The starting design is an 81-residue minibinder that lays two helices against its target, a Cupin 2 conserved barrel domain-containing protein, covering a long loop and part of the neighboring strands.

Target sequence: MTAKLTVAPGAKPFQVSGRYLASSIAFTQIPAGMRQVDWHTVPARILTVRLTGAVEYETSDGEVRHVSAGEFVLVEDTHGKGHLSRHSPDAQAVLWITLPDGLDLPPA

Starting binder: SEEERRERLRWNLIFIFYLANALDDQRGKVEFVKRFLRSLKRAGRPSFRDEIVDFVRNELFNLSEELKQELISFIDKLIAQ

Modelled complex:
């Protein structure tokens, strides 16, 4: 569940993705001590950009992904069992960007 | 202990309701919250009815009173099962 950046034509020396529409942006601080959020879905596709702290996401197939500051993850599980989140102990700053329906992600 | 389980429920409600409040779609909010509550029931988590209802009334924003009552009724049905 990650978005990957690709170099767009005419963007040198930058590496840049295509441009994407977003529905909303929330600047979120997850409080210190919120260690585990039990299995849940998301209400819409959310691109998470972790500014501080870390989280482990566990999906229903048993996969575990560790995500640290500076990484971003597209969370798309709006149906099914969702995922379990294990937060690091300190407060975490996360930017939540809601994406419109449909898949407009760049190719990997 | 029961107090630890209640505290964990509170943290989860805070997080889940924050996610729900990111939606503008009132029906979508309701269905998202119901989905989480079903997941709690399936996991056999203790039900703290009054605490969950308090969150619906006080921490779920931009939702009509009719839809809040739908959620409260859903909570009562879920607990009765």
């Amino acid at each position: 569940m990650t978005a990957k950046l690709t170099v767009a034509p005419g963007a040198k020396p930058f590496q840049v993705s295509g441009r994407y529409l977003a529905s909303s942006i929330a600047f979120t601080q997850i409080p210190a001590g919120m260690r585990q959020v039990d299995w849940h879905t998301v209400p819409a596709r959310i691109l998470t950009v972790r500014l501080t702290g870390a989280v482990e996401y566990e999906t229903s197939d048993g996969e575990v992904r560790h995500v640290s500051a500076g990484e971003f993850v597209l969370v798309e599980d709006t149906h099914g069992k969702g995922h379990l989140s294990r937060h690091s102990p300190d407060a975490q700053a996360v930017l939540w960007i809601t994406l419109p329906d449909g898949l407009d992600l760049p190719p990997a | 202990s029961e107090e630890e389980r209640r505290e964990r429920l509170r943290w989860n409600l805070i997080f889940i309701f924050y996610l729900a409040n990111a939606l503008d779609d009132q029906r979508g909010k309701v269905e998202f919250v119901k989905r989480f509550l079903r997941s709690l029931k399936r996991a056999g988590r203790p039900s703290f009815r009054d605490e969950i209802v308090d969150f619906v009334r006080n921490e779920l924003f931009n939702l009509s009173e009719e839809l809040k009552q739908e959620l409260i009724s859903f909570i009562d049905k879920l607990i009765a099962q």

On the binder's first helix, Trp11, Ile14 and Phe15 gather around the target's Met34, Asn12 hydrogen-bonds to the loop's backbone, and Phe15, Tyr18 and Leu19 meet the target's Trp96. The second helix follows the target from Trp39 to Pro43, and binder Arg45 forms a salt bridge with target Asp38.

All structures and binding effects here are computed, and none has been checked by experiment. Each mutant is made from, and compared with, the best design so far, called the baseline.

## Ala22 to leucine

Leucine in place of Ala22 is predicted to be strongly deleterious. The alanine, late in the first helix, has no steady contact with the target, and with leucine the model cannot place the binder reliably. The extra bulk may be hard to accommodate among these particular neighbors.

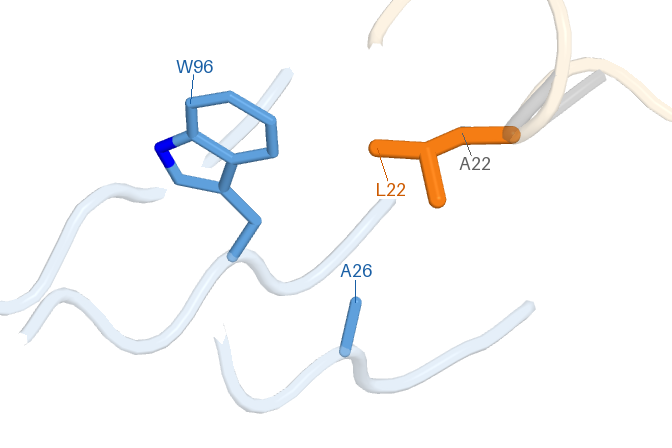
Leucine (orange) in place of Ala22 (gray), overlaid on the earlier pose, with target Ala26 and Trp96 in blue. The close-ups each come from a single predicted structure, whose polar contacts are dashed; a bond that most other predictions lack is treated as absent in the text.

## Phe32 to methionine

With methionine in place of Phe32, the modelled interface deteriorates sharply. The phenylalanine, on the second helix, rests against the target's Val42 and Pro43, whereas the mutant has no dependable binding position. Methionine is also hydrophobic, but its flexible chain probably substitutes poorly for a flat ring.

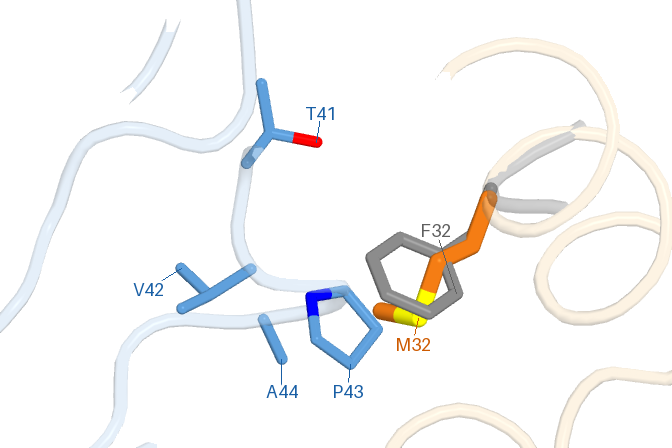
Methionine in place of Phe32, overlaid on the earlier pose beside target Thr41, Val42 and Pro43.

## Leu23 to lysine

Lysine in place of Leu23 makes the design much less likely to bind, by the model. Just past the first helix, the leucine touches the target's Pro43. No convincing complex emerges with lysine, perhaps because a charged group suits that nonpolar ring badly.

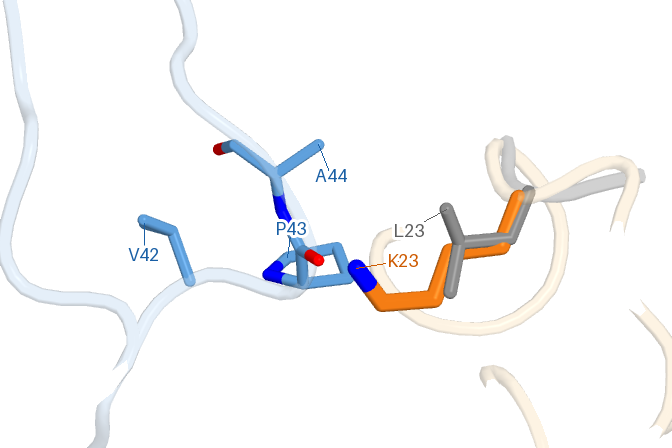
Lysine in place of Leu23, superimposed on the earlier pose near target Val42, Pro43 and Ala44.

## Phe32 to valine

Valine in place of Phe32 is predicted to be highly deleterious. The ring's contacts with target Val42 and Pro43 give way to an uncertain placement of the whole binder. Valine is likely too short to cover that surface, and its branched shape is less comfortable in a helix.

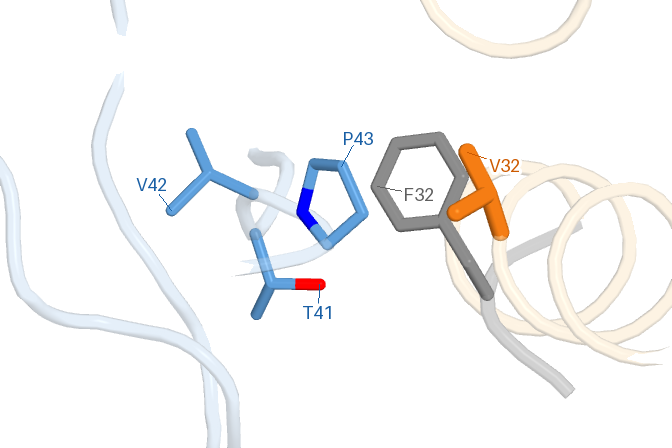
Valine in place of Phe32, with target Thr41, Val42 and Pro43.

## Tyr18 to alanine

With alanine in place of Tyr18, the model finds binding far less likely. In this baseline, the first-helix tyrosine hydrogen-bonds to the target's Thr28 and lies against both Thr28 and Trp96. Without it the binder finds no clear position, suggesting that the starting design leans on those contacts.

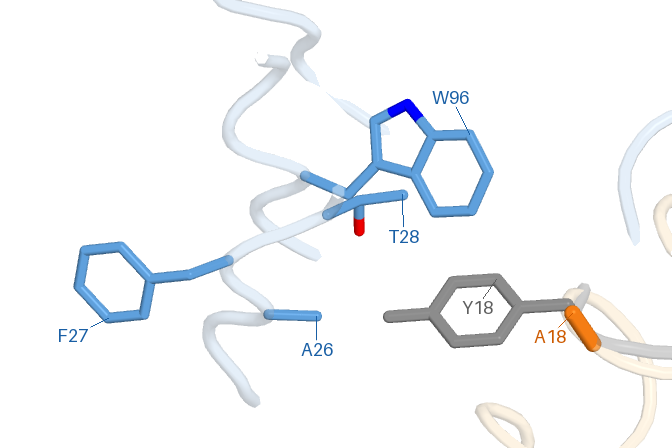
Alanine in place of Tyr18, overlaid on the earlier pose by target Ala26, Thr28 and Trp96.

## Asn12 to lysine

Lysine in place of Asn12 causes the modelled interface to deteriorate severely. The asparagine hydrogen-bonds to the backbone of target Gln36 and Asp38 and touches Val37 between them, while the mutant cannot be placed with confidence. A short amide can both donate and accept hydrogen bonds, an arrangement lysine probably cannot mimic.

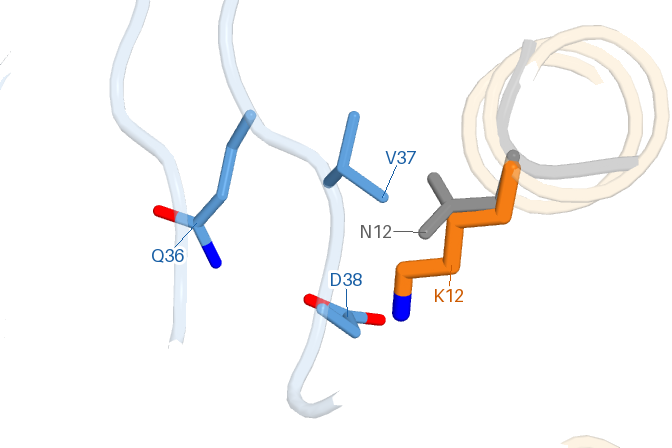
Lysine in place of Asn12, superimposed on the earlier pose with target Gln36, Val37 and Asp38.

## Phe32 to tyrosine

Tyrosine in place of Phe32 is predicted to be beneficial. The ring still covers target Val42 and Pro43, and the residue now also touches Thr41 and hydrogen-bonds to its backbone. Binder Arg35 loses its own hydrogen bond to that threonine, apparently a worthwhile trade. Tyr32 joins the baseline.

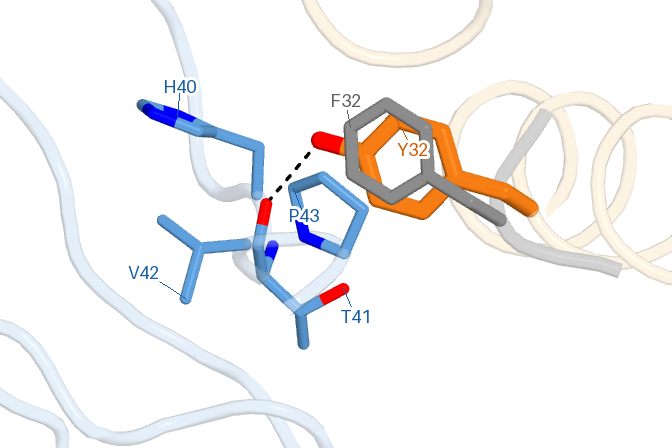
Tyrosine in place of Phe32, with target His40, Thr41, Val42 and Pro43.

## Phe36 to leucine

Leucine in place of Phe36 leaves the design much less likely to bind, by the model. The phenylalanine reaches from the second helix to the target's His40, and the leucine mutant has no reliable pose. An aromatic face may suit the histidine ring better than a branched aliphatic group.

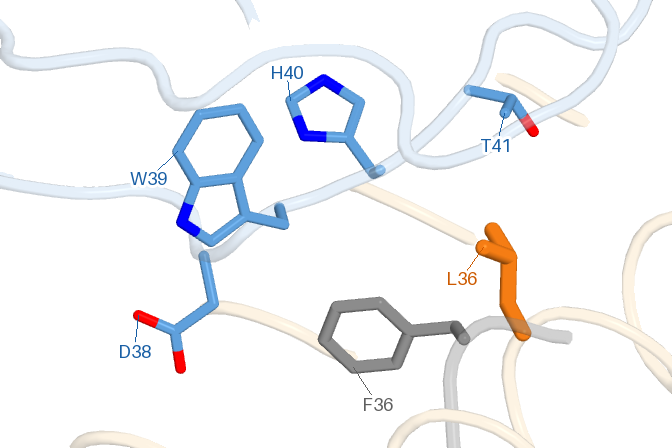
Leucine in place of Phe36, near target Asp38, Trp39, His40 and Thr41.

## Trp11 to asparagine

With asparagine in place of Trp11, the modelled interface deteriorates. Tryptophan spans target Pro31, Gly33 and Met34; asparagine keeps Met34 and hydrogen-bonds to the backbone of Gln36. Elsewhere, binder Arg8 gains a salt bridge to target Asp38, but binder Phe15 and Phe36 both leave target His40. The new polar contacts seem not to repay the lost packing.

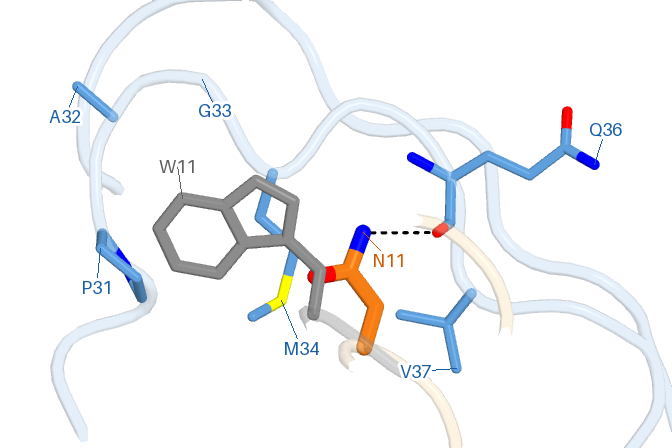
Asparagine in place of Trp11, with target Pro31, Gly33, Met34 and Gln36.

## Trp11 to tyrosine

Tyrosine in place of Trp11 is predicted to be deleterious. The smaller ring retains target Pro31 and Met34 but misses Gly33. Binder Ile14 also loses target Met34, and binder Ser39 its hydrogen bond to the backbone of target Trp39. Being aromatic does not appear to be enough here.

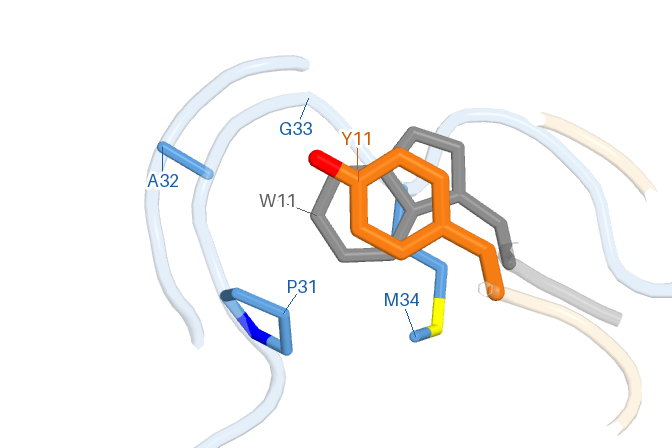
Tyrosine in place of Trp11, beside target Pro31, Gly33 and Met34.

## Tyr18 to tryptophan, Phe36 to isoleucine

Tryptophan in place of Tyr18, together with isoleucine in place of Phe36, makes binding far less likely in the model. Each keeps its predecessor's target partner, Trp96 and His40 respectively. Elsewhere, hydrogen bonds to target Ser24 and Thr41 appear and the one to Trp39 disappears. These contacts do not explain so large a drop, and neither edit can be blamed alone.

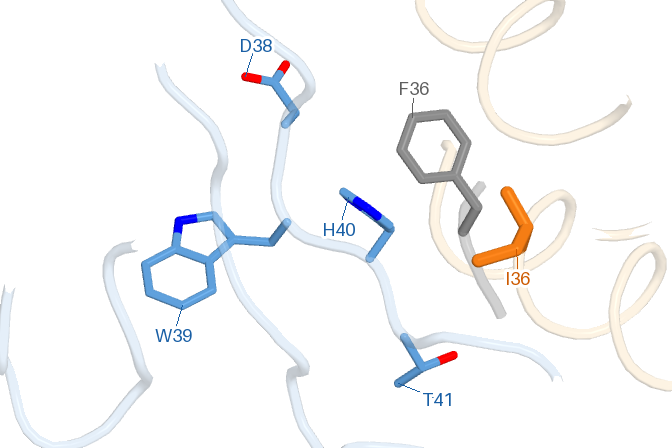
Isoleucine in place of Phe36, with target Asp38, Trp39, His40 and Thr41.

## Phe36 to tyrosine

With tyrosine in place of Phe36, the modelled interface deteriorates badly. Phenylalanine sits against target His40, and merely adding a hydroxyl leaves the binder's position unresolved. The site may lack room or a hydrogen-bonding partner for that group.

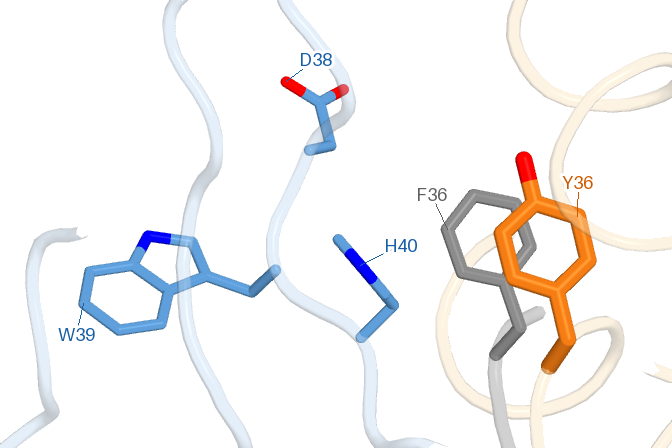
Tyrosine in place of Phe36, next to target Asp38, Trp39 and His40.

## Trp11 to leucine

Leucine in place of Trp11 is predicted to be neutral. It gives up target Pro31 and Gly33 but stays against Met34, while binder Phe36 gains contact with target Asp38. Asparagine and tyrosine also reach that methionine, so leucine's wholly nonpolar character may be what sets it apart from them. The baseline keeps Trp11.

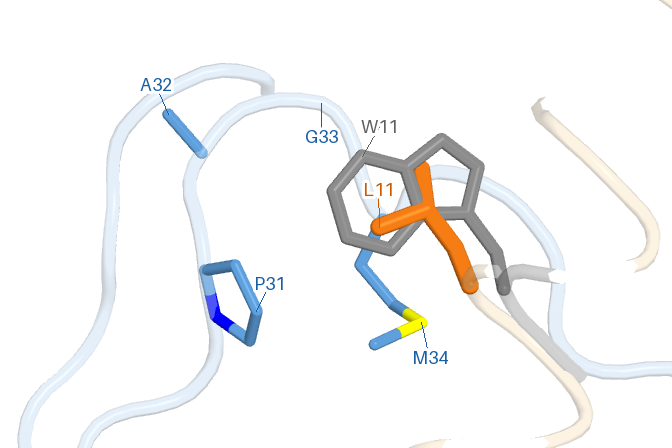
Leucine in place of Trp11, with target Pro31, Gly33 and Met34.

## Tyr32 to arginine

Arginine in place of Tyr32 is much less likely to support binding, by the model. Tyrosine lies along target Thr41, Val42 and Pro43 and bonds to the backbone there; arginine yields no trustworthy complex. It can donate hydrogen bonds, but presumably cannot reproduce the ring's fit.

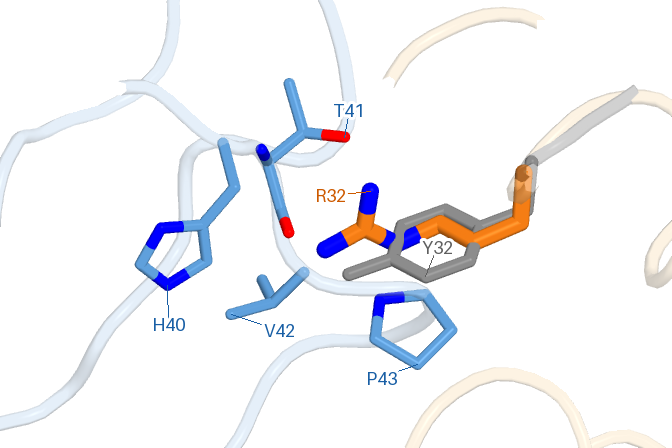
Arginine in place of Tyr32, overlaid on the earlier pose with target Thr41, Val42 and Pro43.

## Tyr18 to alanine, with Tyr32 present

With alanine in place of Tyr18, the modelled interface improves. In this baseline the tyrosine touches only target Trp96, and alanine preserves that contact. Binder Asn12 gains packing and a further hydrogen bond with target Asp38, and binder Phe15 reaches target Ile30, although binder Phe36 loses target His40.

The same edit is strongly deleterious in the starting model, which differs only at position 32. Tyr32 may anchor the binder well enough to make the ring at 18 dispensable. Ala18 is carried forward.

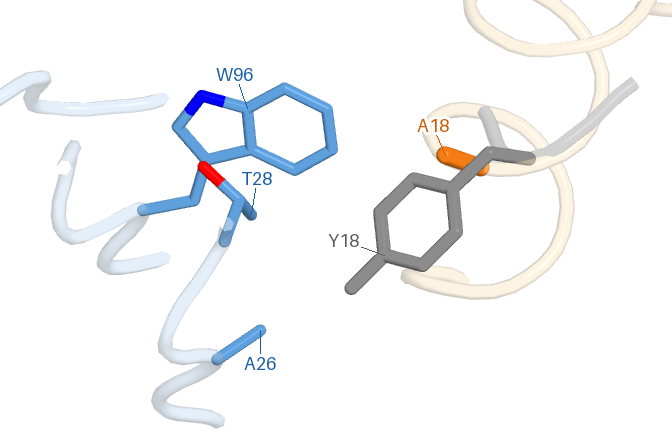
Alanine in place of Tyr18, with target Ala26, Thr28 and Trp96.

## Tyr32 to glutamine

Glutamine in place of Tyr32 is predicted to be very deleterious. Without the tyrosine's hold on target Thr41, Val42 and Pro43, the model settles on no clear pose. As with arginine, hydrogen-bonding ability without an aromatic ring seems insufficient.

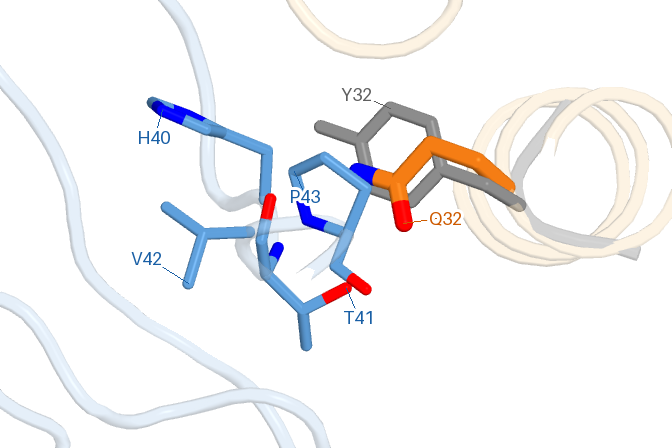
Glutamine in place of Tyr32, superimposed on the earlier pose by target Thr41, Val42 and Pro43.

## Asn12 to arginine

Arginine in place of Asn12 makes the design far less likely to bind, by the model. It still touches target Asp38, but exchanges asparagine's hydrogen bonds to that residue's backbone and side chain for one to the backbone of target Trp39. Despite the nearby negative charge, a short polar group appears to fit better than a long positive one.

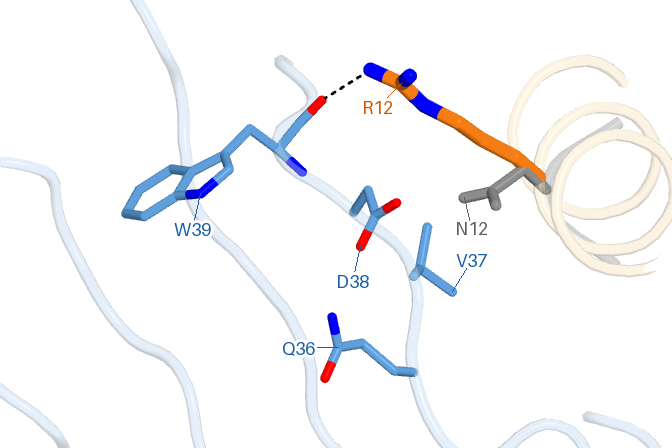
Arginine in place of Asn12, with target Gln36, Val37, Asp38 and Trp39.

## Ser47 to leucine

Leucine in place of Ser47 is predicted to be beneficial. Neither residue at this binder loop position touches the target steadily, so the effect is probably indirect. Binder Phe36 regains target His40 and binder Leu40 meets target Asp38, while binder Asn12 loses its packing and side-chain hydrogen bond with that aspartate. The contacts leave the cause unclear. Leu47 enters the baseline.

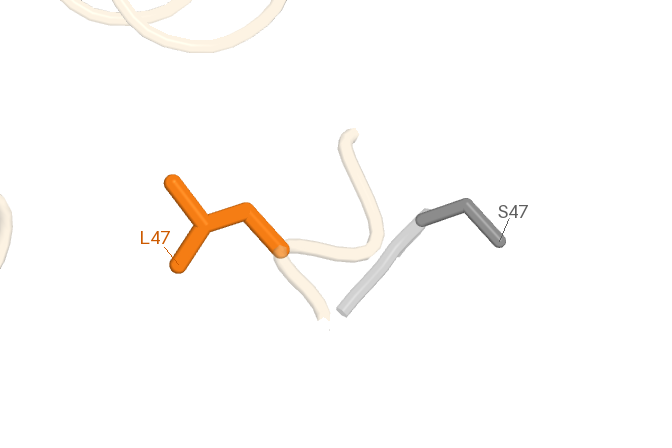
Leucine in place of Ser47, with the old binder overlaid on the new pose and no target residue near enough to draw.

## Phe15 to glutamate, Ala22 to leucine

With glutamate in place of Phe15 and leucine in place of Ala22, the modelled interface improves. Phenylalanine touches target Ile30, Met34, Val37, His40, His87 and Trp96, of which glutamate keeps only Val37 and Trp96. Where alanine just grazes target Ser24, leucine nestles against Ile46 and Trp96. Binder Trp11 also shifts from target Pro31 to Arg35 and Gln36.

The new hydrophobic packing may offset what position 15 gives up, but neither edit is isolated in this baseline. Leu22 alone fares very poorly in the starting design, so its effect seems to depend on context. Both edits are kept.

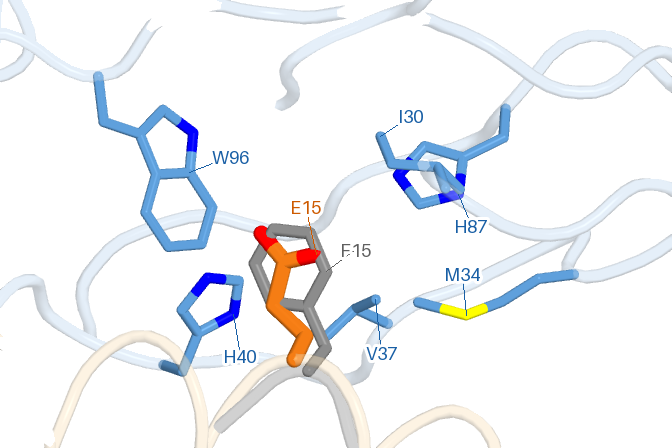
Glutamate in place of Phe15, among target Ile30, Met34, Val37, His40, His87 and Trp96.

## What this target wants

The last mutant is the best overall, combining Glu15, Ala18, Leu22, Tyr32 and Leu47. By the model it is far more likely to bind than the start, and its interface is predicted with confidence.

Final binder: SEEERRERLRWNLIEIFALANLLDDQRGKVEYVKRFLRSLKRAGRPLFRDEIVDFVRNELFNLSEELKQELISFIDKLIAQ

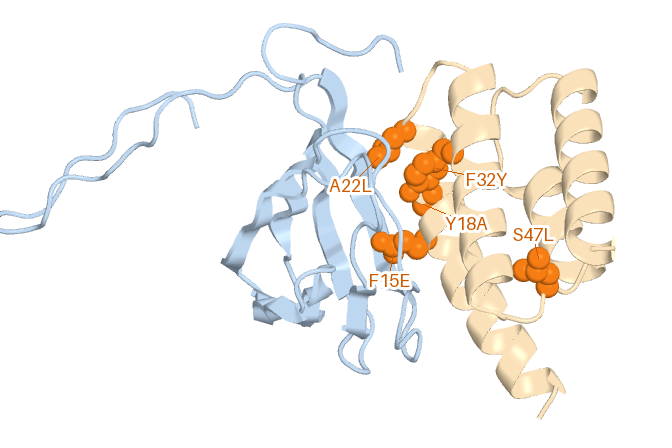
The final complex, with the target pale blue, the binder pale orange and side chains that differ from the start as orange spheres.

Along the target's long loop, the predictions favor specific shapes. Binder position 32 does best with tyrosine, which covers target Val42 and Pro43 while bonding to the Thr41 backbone. Position 36 prefers phenylalanine against target His40, and position 12 a short asparagine at the backbone of target Asp38. Position 11 favors a large hydrophobic residue, tryptophan or leucine, against target Met34.

Around the target's Trp96, the favored design places binder Ala18, Leu19 and Leu22, the last supported only in company with Glu15. Preferences here shift with the rest of the binder, and even Leu47, away from the target, is predicted to help.

The predictions argue against nonaromatic residues at binder position 32, leucine or tyrosine at 36, long positive side chains at 12, lysine at 23, and asparagine or tyrosine at 11.